# Side-chain edits in a minibinder for the nucleoid-associated protein GX702_12770

A glutamine stands out among the methionines and leucines of this largely helical site, offering a hydrogen bond to the backbone of the starting binder. It belongs to the target, the nucleoid-associated protein GX702_12770 from the Terrabacteria group. All structures described here are computed models, and the binding outcomes drawn from them are predictions rather than measurements.

Target sequence: MGSKGKRRFKAPKGPGGNMMRQLEELQNQMAQAQSSLEEETVTVSVGGGAITVVMSGTQELKSIKIQPEVVDPEDVEMLQDLIVAAIKEAQNKSQELAASKLGPLAGGIDIPGLF

Starting minibinder, 76 residues: SKKKEVLKELLINPNLLGFKKAKITLEVLDGEATIKVEIEVDDDDEEKSERIRERAKIVIKIGEKLLKIYEEKRNQ

Predicted starting complex, target first:
């Protein structure tokens, strides 16, 4: 005869409390890692230093420096190619930085063969 | 006909790892917990497939950590 089954005032303290704390901690660690990337930067140089790009861990372009020696009005295509190469490499380095911040959040899980 | 409940979603800024989309969802289907990991990449990134695969492993491992936390605490 289970009447109404609404026993609200006391349930045994189950594993849910620790589980919610650990889930929240993982979520906070992810948010913190993603937030910290806004303040970290990568620096890339191409063309032997002709172009230097600074980009944040969130792929925000912070600065670009161009050596005067590579500015040739008769060969704008070369300059454009160097700039594109520098930005592409900076984006890749920024993504590597992000991977280095997010990777530890998976720490403690050893999955054979997934590596 | 199947009942699916979403317990947790983790959104990852997809740009951080070079993805078009990155989402981790902890779901319960008929009392069993599963992880759904959604990763989309630009089709033009074939030359970077190894880098993309390595980064996708990070997202998958985070999803499996989420599942492991749920299952370990539920079984205690």
């Amino acid at each position: 005869m289970g009447s109404k089954g609404k026993r609200r005032f006391k349930a045994p303290k189950g594993p849910g409390g620790n589980m919610m704390r650990q889930l929240e901690e993982l979520q906070n660690q992810m948010a913190q890692a993603q937030s910290s990337l806004e303040e970290e930067t990568v620096t890339v140089s191409v063309g032997g230093g002709a172009i230097t790009v600074v980009m944040s861990g969130t792929q925000e372009l912070k600065s670009i420096k161009i050596q005067p020696e590579v500015v040739d009005p008769e060969d704008v295509e070369m300059l454009q190619d160097l700039i594109v190469a520098a930005i592409k490499e900076a984006q890749n380095k920024s993504q590597e930085l992000a991977a280095s911040k997010l990777g530890p959040l998976a720490g403690g899980i050893d999955i054979p063969g997934l590596f | 006909s199947k009942k699916k409940e979403v317990l947790k979603e983790l959104l990852i800024n997809p740009n951080l790892l070079g993805f078009k989309k990155a989402k981790i969802t902890l779901e319960v289907l008929d009392g069993e917990a599963t992880i759904k990991v959604e990763i989309e990449v630009d089709d033009d990134d074939e030359e970077k497939s190894e880098r993309i695969r390595e980064r996708a492993k990070i997202v998958i491992k985070i999803g499996e950590k989420l599942l492991k936390i749920y299952e370990e605490k539920r079984n205690q």

The binder meets the target with its first strand, the loop that follows, and a long helix. Each mutant is made from the best design so far and compared with it, and every edit is to the binder.

(1) L10F+L17N alters a strand leucine that lies against target Q27 and M30, and a loop leucine that rests on target A98, A99 and L102. Given this pair, the model would expect greatly diminished binding. The mutant has no reliable placement on the target. Phenylalanine may crowd the strand, or asparagine may be too polar for the nonpolar patch under the loop, but the effects cannot be separated.

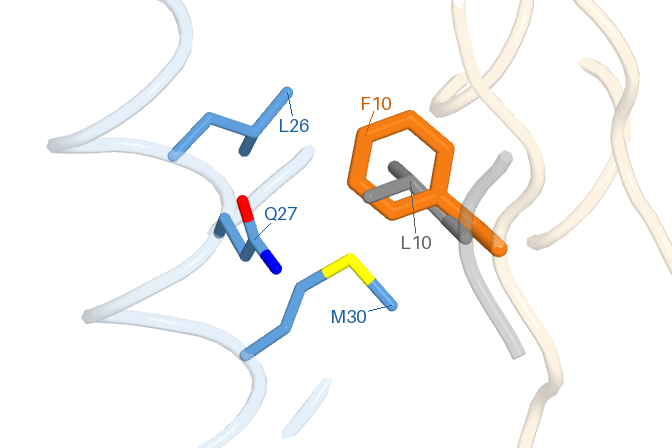
L10F beside target L26, Q27 and M30, with the old side chain gray, the new one orange and target residues blue. These views use one predicted model apiece and draw its polar contacts as dashes; the text goes by what most predictions agree on, which may be fewer bonds.

(2) K65M replaces a helix lysine that touches target L26 and I109 and hydrogen-bonds to the backbone of target L105. With this edit, the predicted association seems to deteriorate. Methionine contacts target L26 and I111 but loses the hydrogen bond. A long, flexible side chain that gives no polar interaction in return may be a poor fit here.

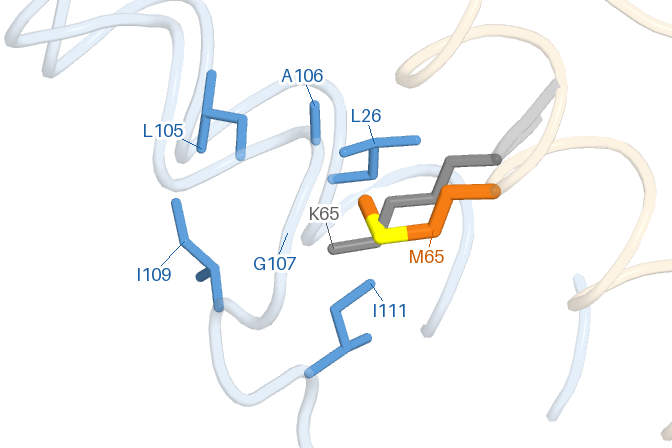
K65M among target L26, L105, I109 and I111.

(3) I12D+L17H changes the strand isoleucine that meets target M30 and the loop leucine over target A98, A99 and L102. The predicted call is far worse, and the starting design is kept. No dependable complex emerges. Both edits bring polar groups to nonpolar surfaces, where shedding water is probably costly.

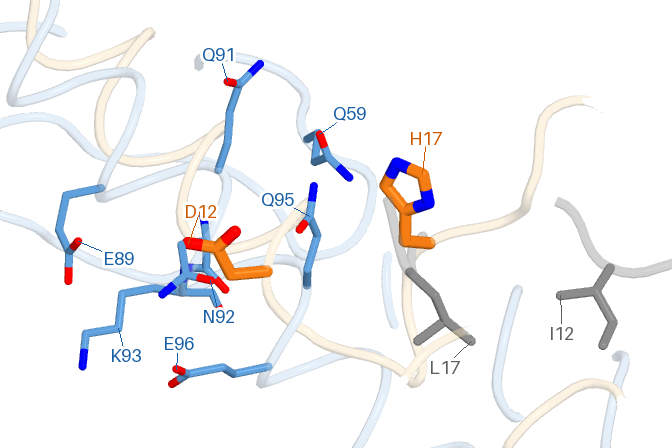
I12D+L17H, shown with target Q59, N92, Q95 and E96.

(4) I58L+I62D acts on successive helix turns, where I58 touches target A99, L102 and G103, and I62 touches target L105. Given these edits, the model would expect much weaker binding. It finds no convincing way to seat the binder. A carboxylate buried against leucine is a plausible cause, although the altered branching at position 58 may contribute.

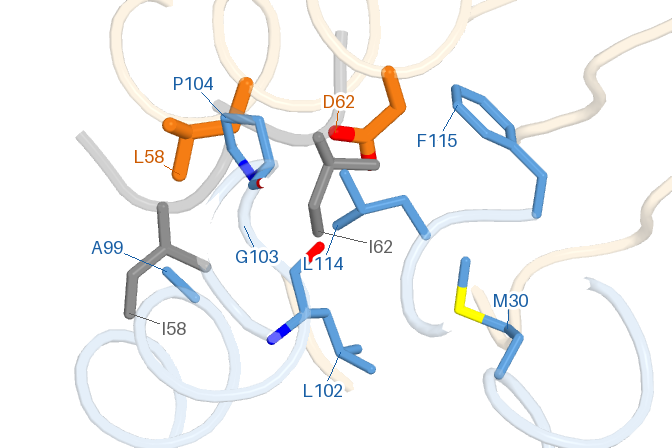
I58L+I62D near target M30, A99, L102 and G103.

(5) K61D+K65V removes two helix lysines, the first lying against target A106 and the second reaching target L26, I109 and the L105 backbone. With both edits, the modeled association seems to improve, and this mutant becomes the best design so far. D61 keeps the contact with target A106, while V65 settles against target A106 and G108. Elsewhere, binder L10, I12 and K68 gain target L26, L102 and L114 respectively, and binder I58 loses target G103. Compact side chains may sit more closely against this alanine- and glycine-rich stretch, though neither edit is tested alone.

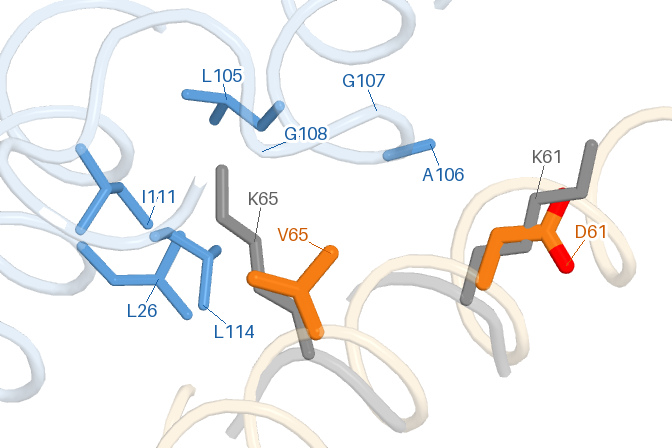
K61D+K65V beside target L26, L105, A106 and G108.

(6) K68V+Y70F lies farther along the helix, where K68 meets target L114 and Y70 meets target M19. The computed call is much worse. V68 only grazes target L114, while F70 touches target A11, P12 and M19. The backbone hydrogen bond from binder L11 to target Q34 disappears, as does the contact of binder I12 with target L102. Valine may be too short for its position, and the missing tyrosine hydroxyl may also matter.

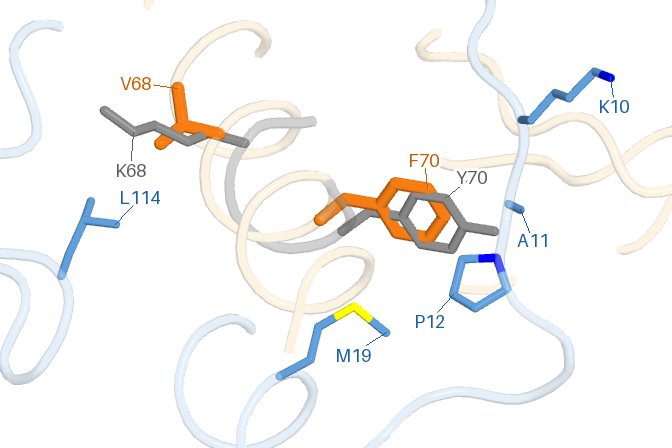
K68V+Y70F with target A11, P12, M19 and L114.

(7) K8R+E9Y changes the strand, where K8 lies along target L23 and hydrogen-bonds to target Q27, which E9 only brushes. Given this pair, the model would expect diminished binding. Y9 reaches target L23, but R8 finds no lasting partner. Binder L11 and N13 lose their backbone hydrogen bonds to target Q34, and binder I12 leaves target L102. The new aromatic contact apparently cannot offset a loosened strand.

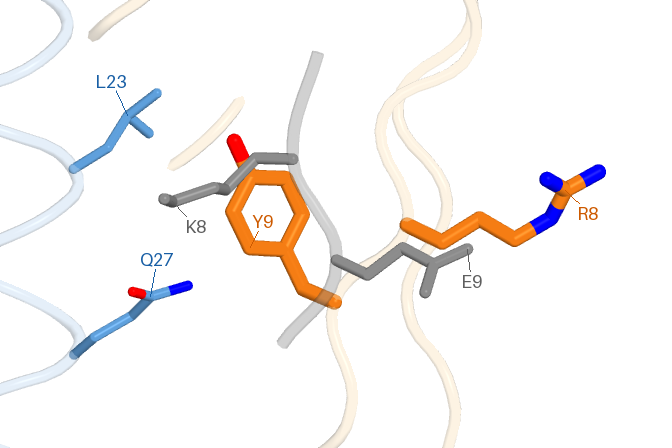
K8R+E9Y beside target L23 and Q27.

(8) I58F+V65K enlarges the helix residue facing target A99 and L102, and restores lysine where valine meets target A106 and G108. With these edits, the predicted association seems to deteriorate sharply. No trustworthy bound arrangement remains. The ring may be too bulky, and lysine may undo the fit gained in mutant 5.

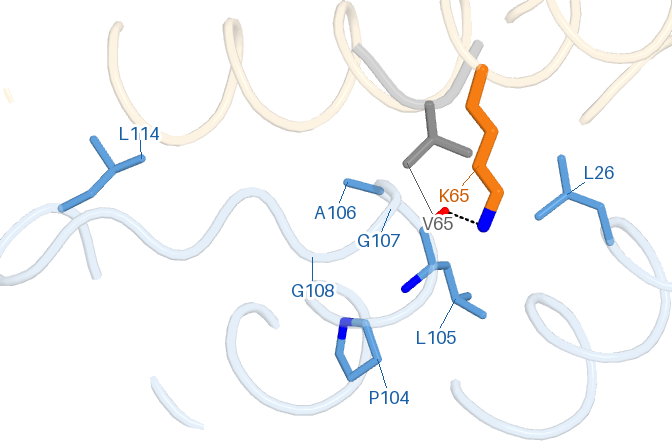
V65K among target L26, L105, A106 and G108.

(9) N13L replaces a loop asparagine whose backbone hydrogen-bonds to target Q34. The predicted call is better, and the edit is carried forward. Leucine preserves that bond and also lays its side chain against the glutamine, which probably explains the gain. Nearby contacts adjust: the binder's own L26 takes over from its L66 in touching target L23, and binder V65 trades target A106 for target L26.

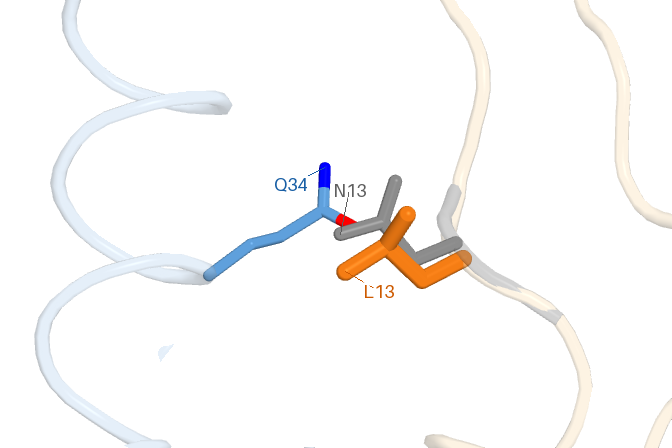
N13L beside target Q34.

(10) A56K alters a helix alanine that makes no consistent contact with the target. Given this edit, the model would expect severely diminished binding. The binder can no longer be placed with confidence, and the interface contacts do not explain why. A long, charged side chain may disturb the binder's own fold.

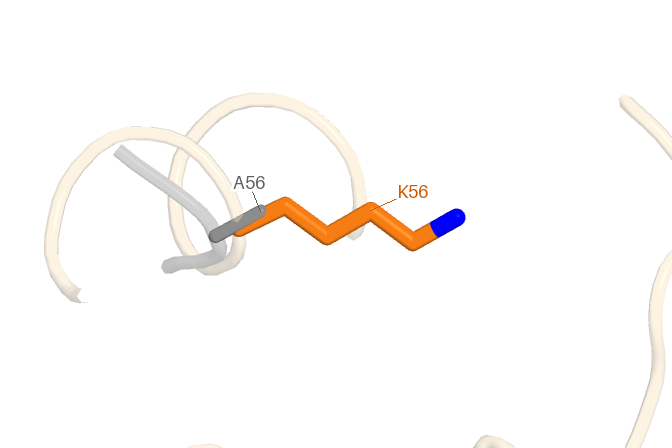
A56K, with no target residue near enough to be drawn.

(11) D61P replaces the helix aspartate that rests on target A106. With proline here, the modeled association seems to deteriorate greatly. The binder adopts a different orientation, in which its P61 touches the target's L61. Proline lacks the amide hydrogen needed within a helix, so it probably distorts this part of the binding surface.

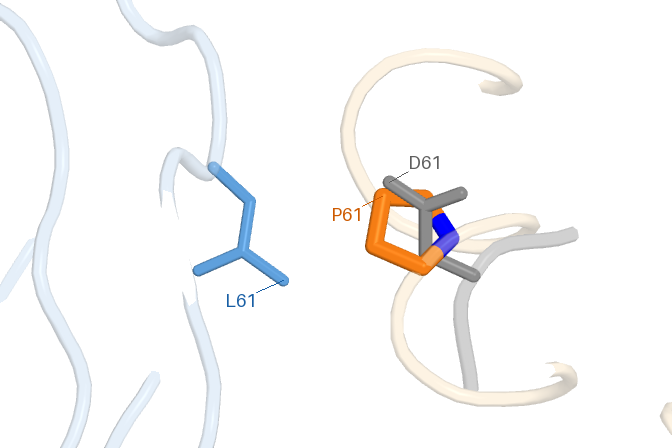
Binder edit D61P beside target L61.

(12) Y70F, now made alone, removes the hydroxyl from the helix tyrosine that contacts target M19. The computed call is worse. The ring still meets target M19, while binder L66 regains target L23 and binder V65 loses target L26. No hydrogen bond to the target accounts for the preference, so the hydroxyl may act indirectly, perhaps on how the helix sits. This edit may also account for part of the loss in mutant 6.

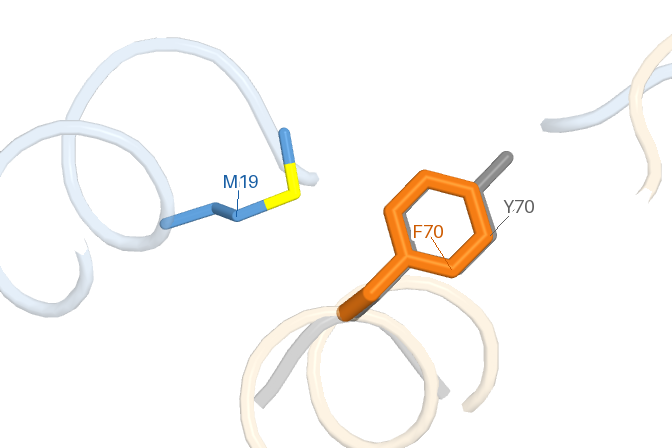
Y70F beside target M19.

(13) I12L+L13N changes the strand isoleucine touching target M30 and L102, and returns the loop leucine at target Q34 to asparagine. Given these edits, the model would expect far poorer binding. L12 keeps the same partners, but N13 retains only the backbone hydrogen bond. The binder shifts, its K8 losing both target L23 and a salt bridge to target E24, and its L11 losing the bond to target Q34. Reversing mutant 9 probably contributes, and the new branching at position 12 may add to the cost.

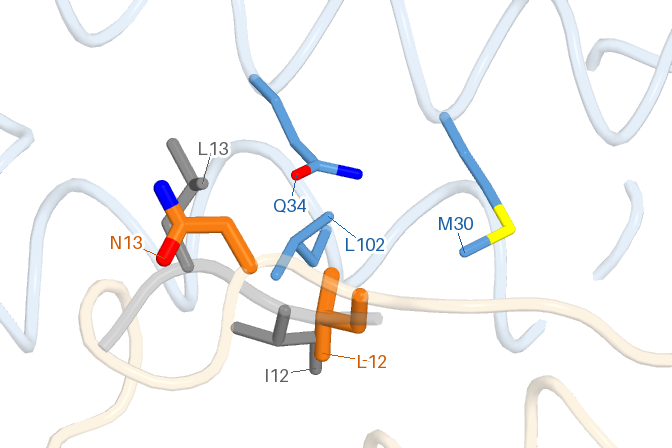
I12L+L13N with target M30, Q34 and L102.

(14) R55Q shortens a helix arginine that hydrogen-bonds to target N92 and Q95 and lies along the latter. With this edit alone, the predicted association seems to deteriorate severely. The model yields no credible complex. Glutamine can also form hydrogen bonds, so the position likely depends on arginine's reach, charge or spread of donor groups.

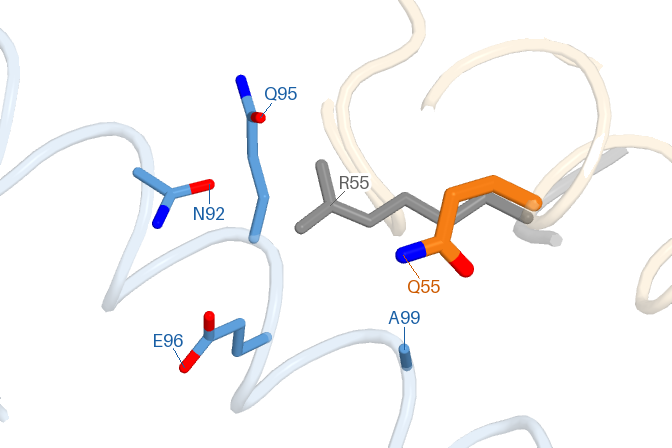
R55Q near target N92, Q95, E96 and A99.

(15) L16I+K73Y alters a loop leucine touching target Q34, L37 and T58, and a lysine near the helix end touching target M19. The predicted call is better, and both edits are retained. I16 keeps target Q34 and T58 and exchanges L37 for A98, while Y73 covers target P15, G16 and M19. Binder L7 also gains target M19, although binder I12 loses target L102. A flat ring plausibly suits the proline and glycine surface, but either edit could supply the benefit.

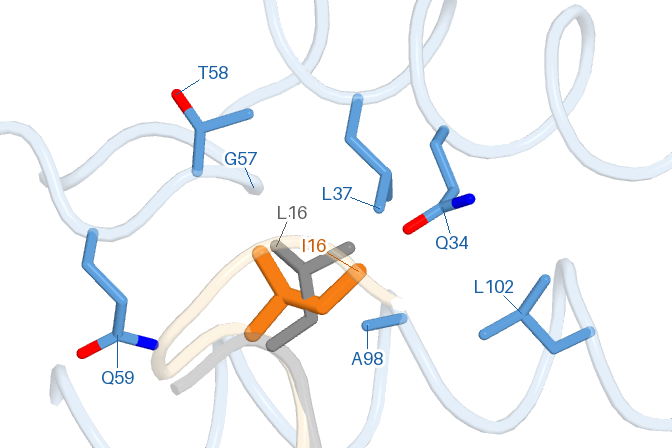
L16I among target Q34, L37, T58 and A98.

(16) E9T+Y73M replaces the strand glutamate that skims target Q27 and the tyrosine over target P15, G16 and M19. Given this pair, the model would expect much reduced binding. T9 hydrogen-bonds to target Q27 and touches target M30, while M73 meets target M19 and M20 but not P15 or G16. The binder shifts and gains loop contacts, yet its L7 and K8 lose their hold on target M19, L23 and Q27, and its K48 approaches the like-charged target K88. Loss of the ring and displacement of the strand may together outweigh the new contacts.

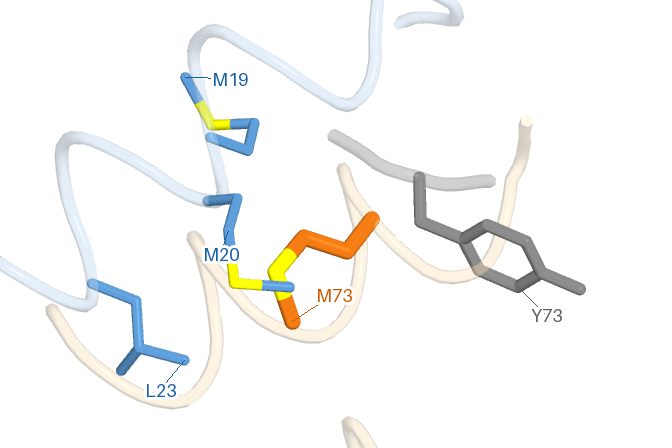
Y73M beside target M19, M20 and L23.

The best design overall is mutant 15, which carries N13L+L16I+K61D+K65V+K73Y and is predicted to bind far better than the starting design.

Final sequence: SKKKEVLKELLILPNILGFKKAKITLEVLDGEATIKVEIEVDDDDEEKSERIRERAKIVIDIGEVLLKIYEEYRNQ

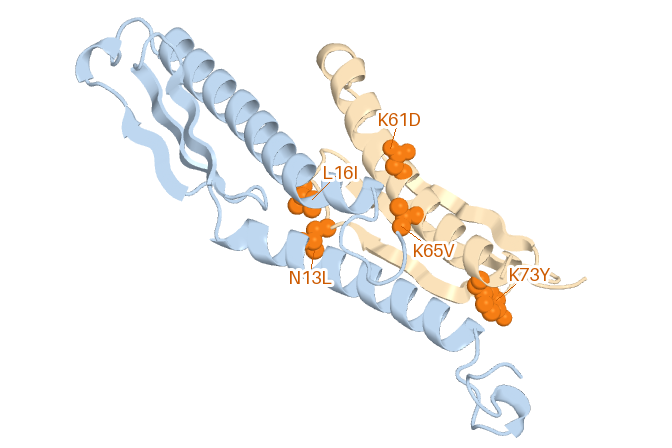
The whole final complex, with the target pale blue, the binder pale orange and the side chains that differ from the start as orange spheres.

The predictions favor a binder with a closely fitted nonpolar center. Binder L10 and I12 cover the region around target M30, while binder L17, I58 and I62 cover the target helix from A98 to A106. Aliphatic side chains appear to suit these positions, although all were edited only in pairs. Polar anchors flank this center: arginine at binder position 55 reaches target N92 and Q95, lysine at 8 meets target Q27, and the backbone at 11 and 13 bonds to target Q34.

Single edits support leucine at binder position 13 and tyrosine at 70. Paired edits support compact aspartate and valine at 61 and 65, and isoleucine at 16 together with tyrosine at 73. The predictions disfavor polar or bulky replacements in the nonpolar center, methionine at 65, glutamine at 55, proline within the helix at 61, and lysine in place of the small alanine at 56. They also tend to disfavor changes that pull the first strand away from target Q27 and Q34, even when new contacts appear elsewhere.